Mutations in a nanobody against an Endozoicomonas helicase

The nanobody covered a largely helical surface of an Endozoicomonas helicase, where hydrophobic side chains lay between polar residues and a lysine-bearing loop. All structures and changes in binding described here were computed, and none was checked by experiment.

Target sequence, possibly a single domain: MKFRMLLWILGQMMKRASKKSAAFQKTLKDQNLTFQLSSKDGVARHFVVKDEKVYPKSGTTSEPTFELSFSSAKKGFEILTAKKSQVAFMKGVQEKDIIASGDLSKIMWFQSMTAAMKR

Starting nanobody: QVQLQESGGGLVQAGGSLRLSCKASGILLRRLVVTWYRQAPGKERELVALIWPNLNTDTVDSVKGRFTISRDNVQNTVYLEMNNLKPEDTAVYYCNARDFNTRASYWGQGTQVTVSS

A model of the two together, with the target as the first chain:
Amino acid sequence: MKFRMLLWILGQMMKRASKKSAAFQKTLKDQNLTFQLSSKDGVARHFVVKDEKVYPKSGTTSEPTFELSFSSAKKGFEILTAKKSQVAFMKGVQEKDIIASGDLSKIMWFQSMTAAMKR
Amino acid sequence: QVQLQESGGGLVQAGGSLRLSCKASGILLRRLVVTWYRQAPGKERELVALIWPNLNTDTVDSVKGRFTISRDNVQNTVYLEMNNLKPEDTAVYYCNARDFNTRASYWGQGTQVTVSS
Repeated sequence: MKFRMLLWILGQMMKRASKKSAAFQKTLKDQNLTFQLSSKDGVARHFVVKDEKVYPKSGTTSEPTFELSFSSAKKGFEILTAKKSQVAFMKGVQEKDIIASGDLSKIMWFQSMTAAMKR
Repeated sequence: QVQLQESGGGLVQAGGSLRLSCKASGILLRRLVVTWYRQAPGKERELVALIWPNLNTDTVDSVKGRFTISRDNVQNTVYLEMNNLKPEDTAVYYCNARDFNTRASYWGQGTQVTVSS
């Protein structure tokens, strides 16, 4: 429940940042991709990034550019809300609480985008 | 052949400082996520600090404000500046370099840091 709501809120935050934040807008320049955030216990959203905008969508898509799959909705919530987000992300990757798949060259873009969203 | 070599460890009194180095050969650290870990006797290895290719960094709360991670692209070296050291910082420190594009992960052999009172 918390993770499903969090993913919806993140989508709304990205839409707002795309209109209000110069730092966030810069991360969207020249990007054309779809990323998916999901958990093994069945929560998913995907996010279409194109034309310097973000379009959040419910559920899964069949061929996201990349996906971050969390071992559970509880872990997904804990990692995405952590105060030390980069530490939590790398711990999650190391401990296999996050499985990244697809075009992993976009992981650095994802880090830059999320860092800009917090400003 | 990819190699990571840590250096700069040693014995230091509490309140002192050390700078650890992680020098790489066979790969370019500027393209990798570089992470310092430490392992104290009888404890699990723990993440301490990390630096992304774009120079974004983060540290765990226990070392916030005392440890700083940085990268020198010319020397192909990542540093961990450790200030105001405490006995609980005593551990073997390891650097790890991860390439998300290839999924490769590389470890150094470690360098001992001992902080005495």

Numbering is sequential along each chain, not by an antibody scheme. All mutations were in the binder, and each mutant was built on and compared with the baseline, the best design up to that point.

Mutant 1. F100T/N101D/R103Y, in CDR3, scored far below the baseline. Binder F100 had rested against target M90, V93 and I107, while N101 and R103 had hydrogen-bonded to target backbone. The mutant could not be placed reliably, so its contacts were unknown. Threonine would cover that hydrophobic patch poorly, but the mutations' effects could not be separated.

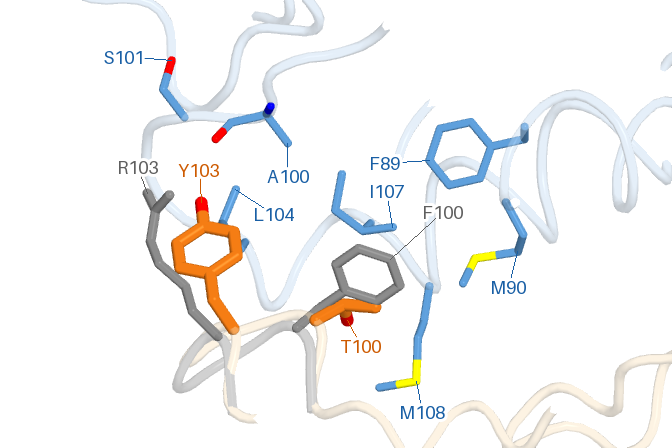
F100T and R103Y, overlaid on the baseline pose near target M90, L104 and I107, with old side chains gray, new ones orange and target residues blue. Here and below, any dashes link polar atoms that lie close in one sampled model; the text follows the consensus of the predictions, so the two can differ.

Mutant 2. V33M/W52H/T59D was predicted to weaken binding greatly. In CDR2, W52 had hydrogen-bonded to target Q86 and lain against F89, I107, M108 and Q111. The smaller histidine lost that bond and no longer reached F89 or I107. This plausibly outweighed the gains: CDR1 M33 reached target M108, and D59 formed a salt bridge with target K84, although binder D58 lost its own.

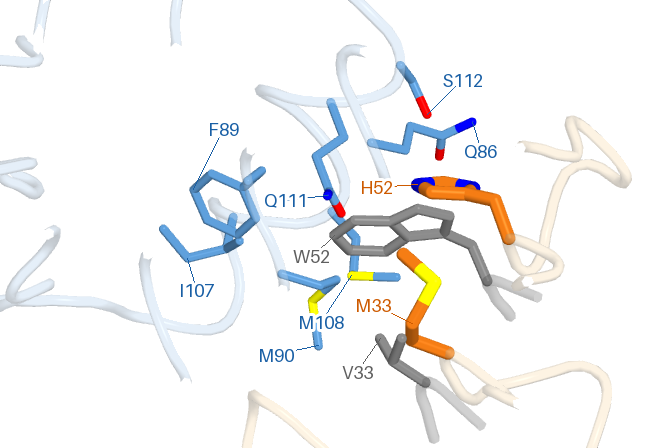
W52H and V33M beside target Q86, F89, M90, I107 and M108.

Mutant 3. P53I/N54H/T59A, all in CDR2, ranked lower. Histidine gave up N54's hydrogen bonds to target Q111 and S112 and leaned on M108 instead. I53 still touched target M108, and A59 kept the backbone hydrogen bond to target K84, which needs no particular side chain. The lost bonds or the loss of proline's rigidity could have been responsible.

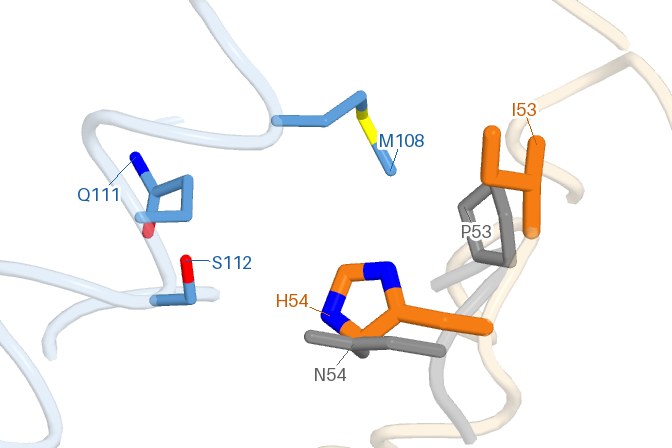
N54H and P53I near target M108, Q111 and S112.

Mutant 4. L50V/N54T/T102S was predicted to improve binding and became the baseline. In CDR2, valine kept leucine's contacts with target Q86, V87 and M90, while T54 only grazed target Q111 and S112, so N54's hydrogen bonds appeared dispensable. CDR3 position 102 made no lasting contact either way. Binder T35 now touched target M90, and binder D58 gained a hydrogen bond to the target S85 backbone. Smaller side chains may have allowed closer seating, though no mutation was isolated.

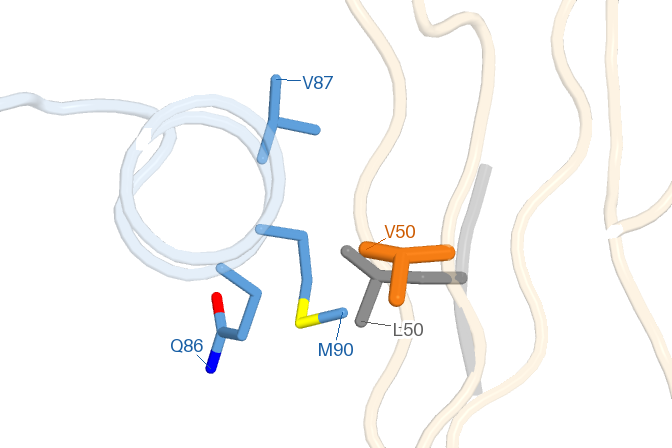
L50V against target Q86, V87 and M90.

Mutant 5. D58K/N101K/R103F was a far poorer predicted binder, with no dependable pose. CDR2 D58 had paired with target K84 and hydrogen-bonded to the backbone of S85, Q86 and V87. The exposed amides at the start of a helix suit a carboxylate, whereas lysine would complement neither them nor K84. The CDR3 mutations, beside target L104 and S105, may also have contributed.

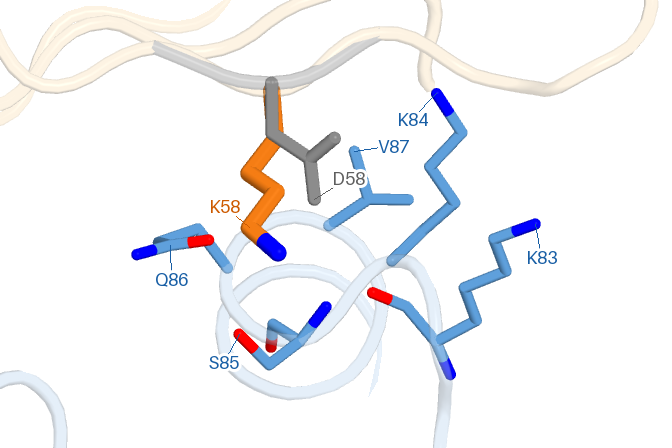
D58K, superimposed on the baseline pose beside target K84, S85, Q86 and V87.

Mutant 6. T35V/T54V/N101T ranked much lower. In CDR1, V35 nearly lost threonine's contact with target M90, and binder L47 and V50 also left that methionine. V54 stayed peripheral, and T101 touched target S105 as asparagine had. Poorer coverage of M90 was a possible cause, which a new hydrogen bond from framework Y37 to target Q94 did not offset.

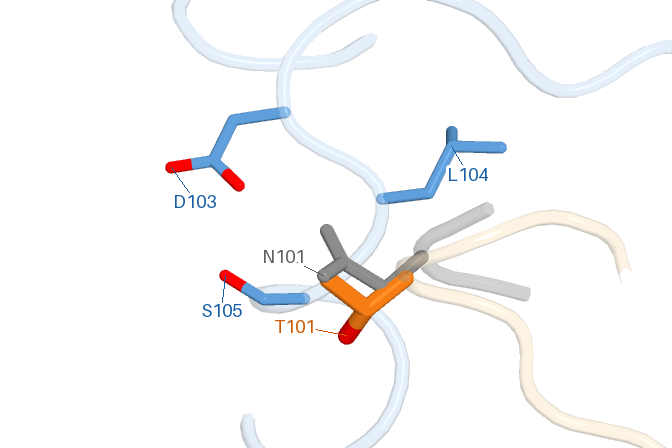
N101T near target D103, L104 and S105.

Mutant 7. F100W was predicted to impair binding. Tryptophan kept phenylalanine's contacts and added target F89 and L104. However, binder R98 lost target V93 and Q94, and binder T35 lost target M90. The larger ring seemed to fit only at its neighbours' expense.

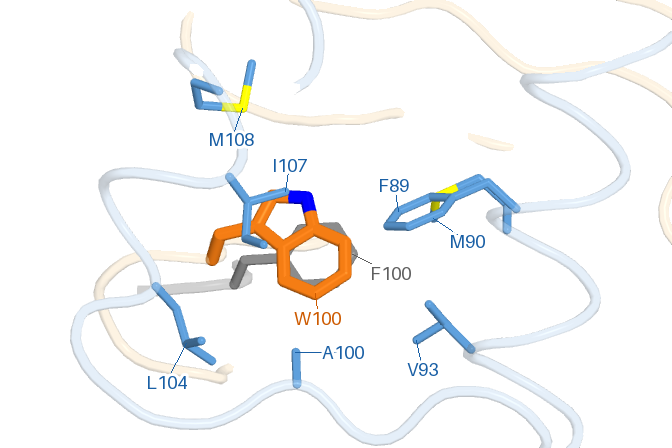
F100W among target F89, M90, V93, L104 and I107.

Mutant 8. W52Y/D58W/F100V scored far below the baseline and yielded no trustworthy complex. It shrank both aromatics on the target's hydrophobic patch and put a bulky, uncharged ring where the carboxylate had met target K84 and the helix backbone. Any of these could have been costly.

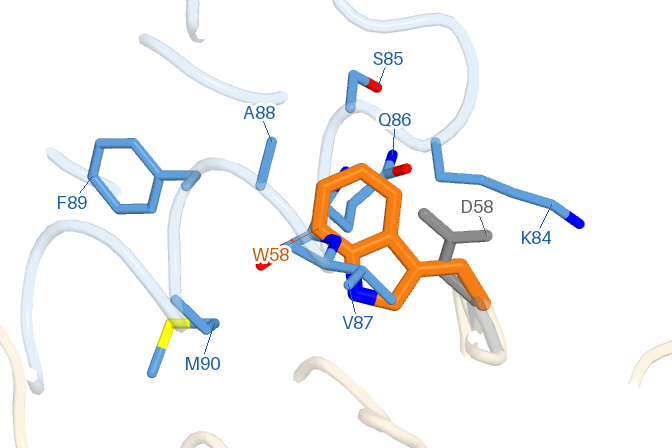
D58W, laid onto the baseline pose near target K84, S85, Q86 and V87.

Mutant 9. P53V was a poorer predicted binder. Valine touched target M108 just as proline had, so the contacts did not explain the result. Proline restricts the backbone and may have held CDR2 in shape next to binder W52.

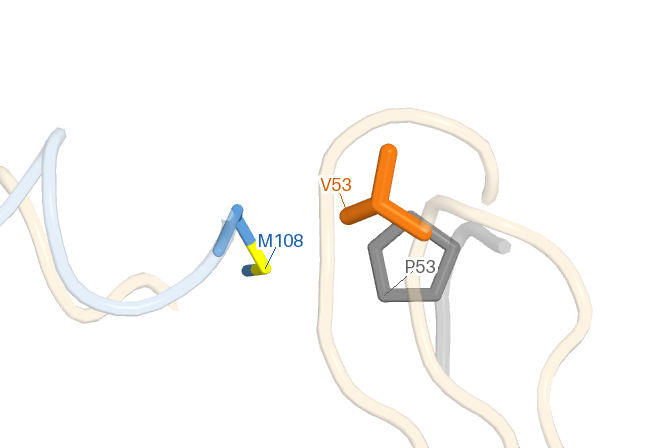
P53V beside target M108.

Mutant 10. T35M/D58E/R103S ranked about level with the baseline and was not kept. M35 still touched target M90. E58 preserved the hydrogen bonds to the target S85–V87 backbone but lost the K84 salt bridge, and S103 lost arginine's bond to the target G102 backbone and most contact with L104. Binder V50 also left target V87 and M90. Unless effects cancelled, neither the bridge nor the arginine was essential.

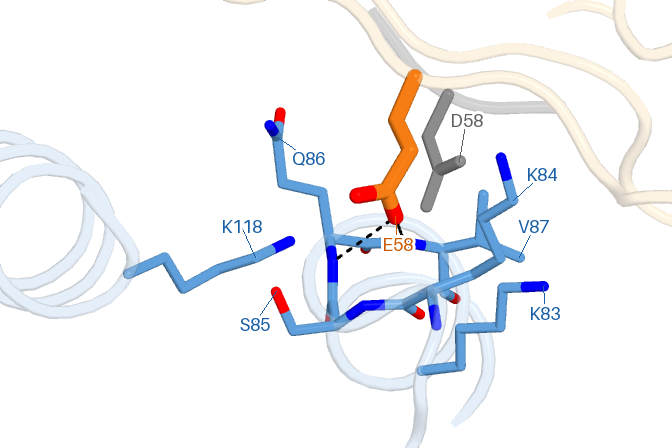
D58E alongside target K84, S85, Q86 and V87.

Mutant 11. V50Y/F100V/R103V was predicted to impair binding severely, and its placement was uncertain. Tyrosine may have crowded the space against target Q86, V87 and M90, while the valines would have had less reach toward target V93, I107 and L104. Their shares of the loss were unresolved.

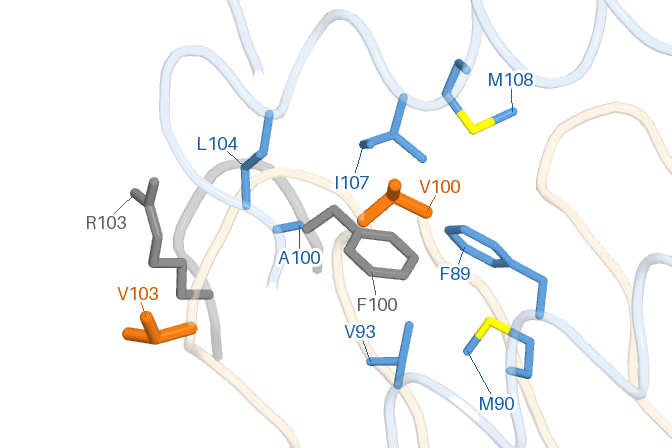
F100V and R103V, overlaid on the baseline pose near target M90, V93, L104 and I107.

Mutant 12. R98N, in CDR3, scored below the baseline. Arginine had lain along target V93 and hydrogen-bonded to Q94. Asparagine did neither, merely brushing target M90, and binder F100 also lost V93. The position appeared to need length as well as a polar tip.

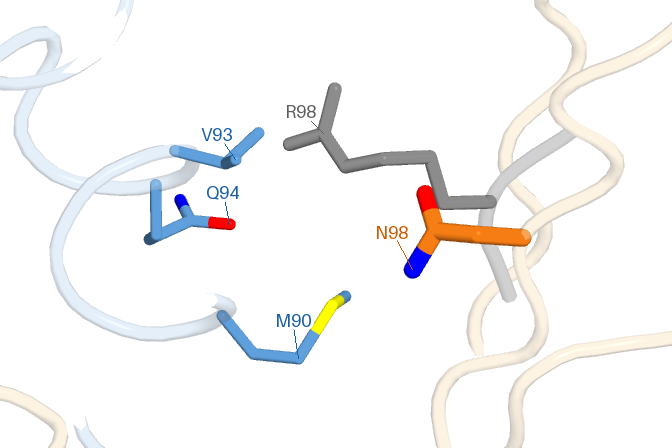
R98N near target M90, V93 and Q94.

Mutant 13. N56S, in CDR2, was predicted to strengthen binding and was carried forward. Asparagine had hydrogen-bonded to target Q111, whereas serine bonded to both Q111 and Q86. Its compact hydroxyl, able to donate and accept, probably fitted better between the glutamines.

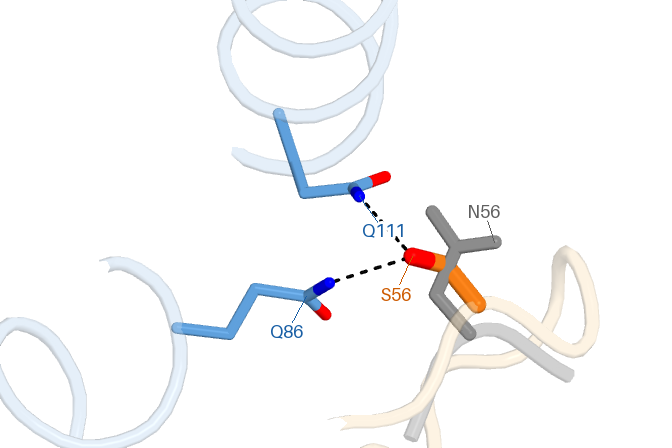
N56S with target Q86 and Q111.

Mutant 14. D58E/N101T ranked higher and became the baseline. Glutamate again kept the target backbone bonds and gave up the K84 salt bridge, which framework D61 now supplied. T101 stayed on target S105 and binder F100 gained target F89, although binder V50 lost target V87 and M90 and binder T57 lost a backbone bond to target Q86. Each mutation had appeared earlier, with other partners, without an overall gain, so neither could be credited alone.

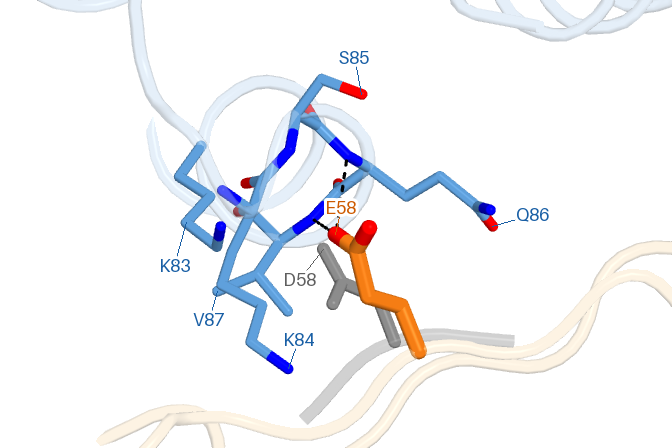
D58E next to target K84, S85, Q86 and V87.

Mutant 15. P53L/T59G scored well below the baseline, a large drop. L53 still touched target M108 and G59 kept the backbone bond to target K84. Binder V50 regained target M90, while T101 lost target S105. These shifts explained little, but removing proline and adding glycine could both have loosened CDR2.

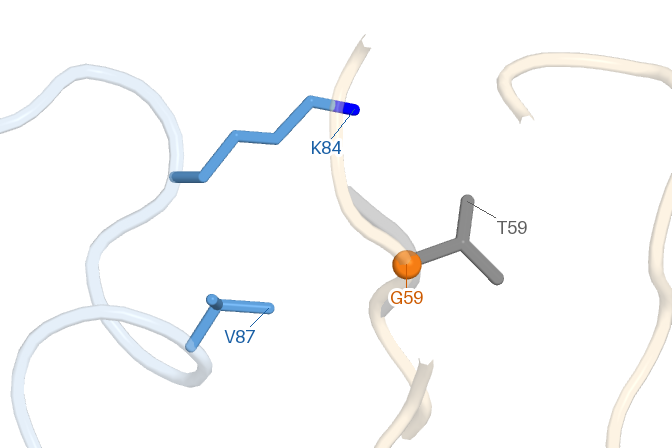
T59G near target K84 and V87.

Mutant 16. P53I, on its own, was predicted to weaken binding sharply. Isoleucine retained contact with target M108, and binder T101 again lost target S105. Every replacement of this proline had kept M108 and ranked lower, suggesting that its value lay in loop shape.

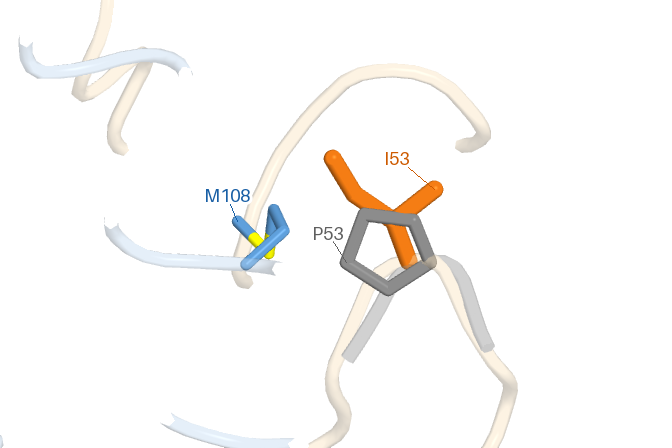
P53I against target M108.

The best design came from mutant 14 and carried L50V/N54T/N56S/D58E/N101T/T102S. It scored far above the starting nanobody, with a confidently modelled interface.

Final nanobody: QVQLQESGGGLVQAGGSLRLSCKASGILLRRLVVTWYRQAPGKERELVAVIWPTLSTETVDSVKGRFTISRDNVQNTVYLEMNNLKPEDTAVYYCNARDFTSRASYWGQGTQVTVSS

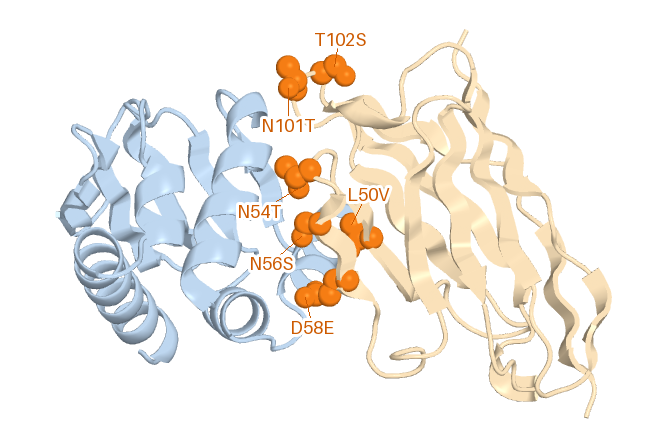
The final complex, with the target pale blue, the binder pale orange and side chains that differ from the start shown as orange spheres.

The predictions favored covering the target's hydrophobic F89, M90, V93, I107 and M108 with binder W52 and F100, supported by P53. Around that core, they favored an acid at binder 58 against the target S85–V87 backbone, serine at binder 56 between target Q86 and Q111, and the long binder R98 reaching target Q94. Target K84 had an acidic partner in binder D58 or D61. Small side chains at binder 50 and 54 were favored only as part of a combination, and binder 103 appeared to tolerate serine.

The predictions disfavored replacing binder P53, shortening R98 or enlarging F100. Mutants that shrank W52 or F100, removed the acid at 58 or put tyrosine at 50 also ranked far lower, although each carried other mutations.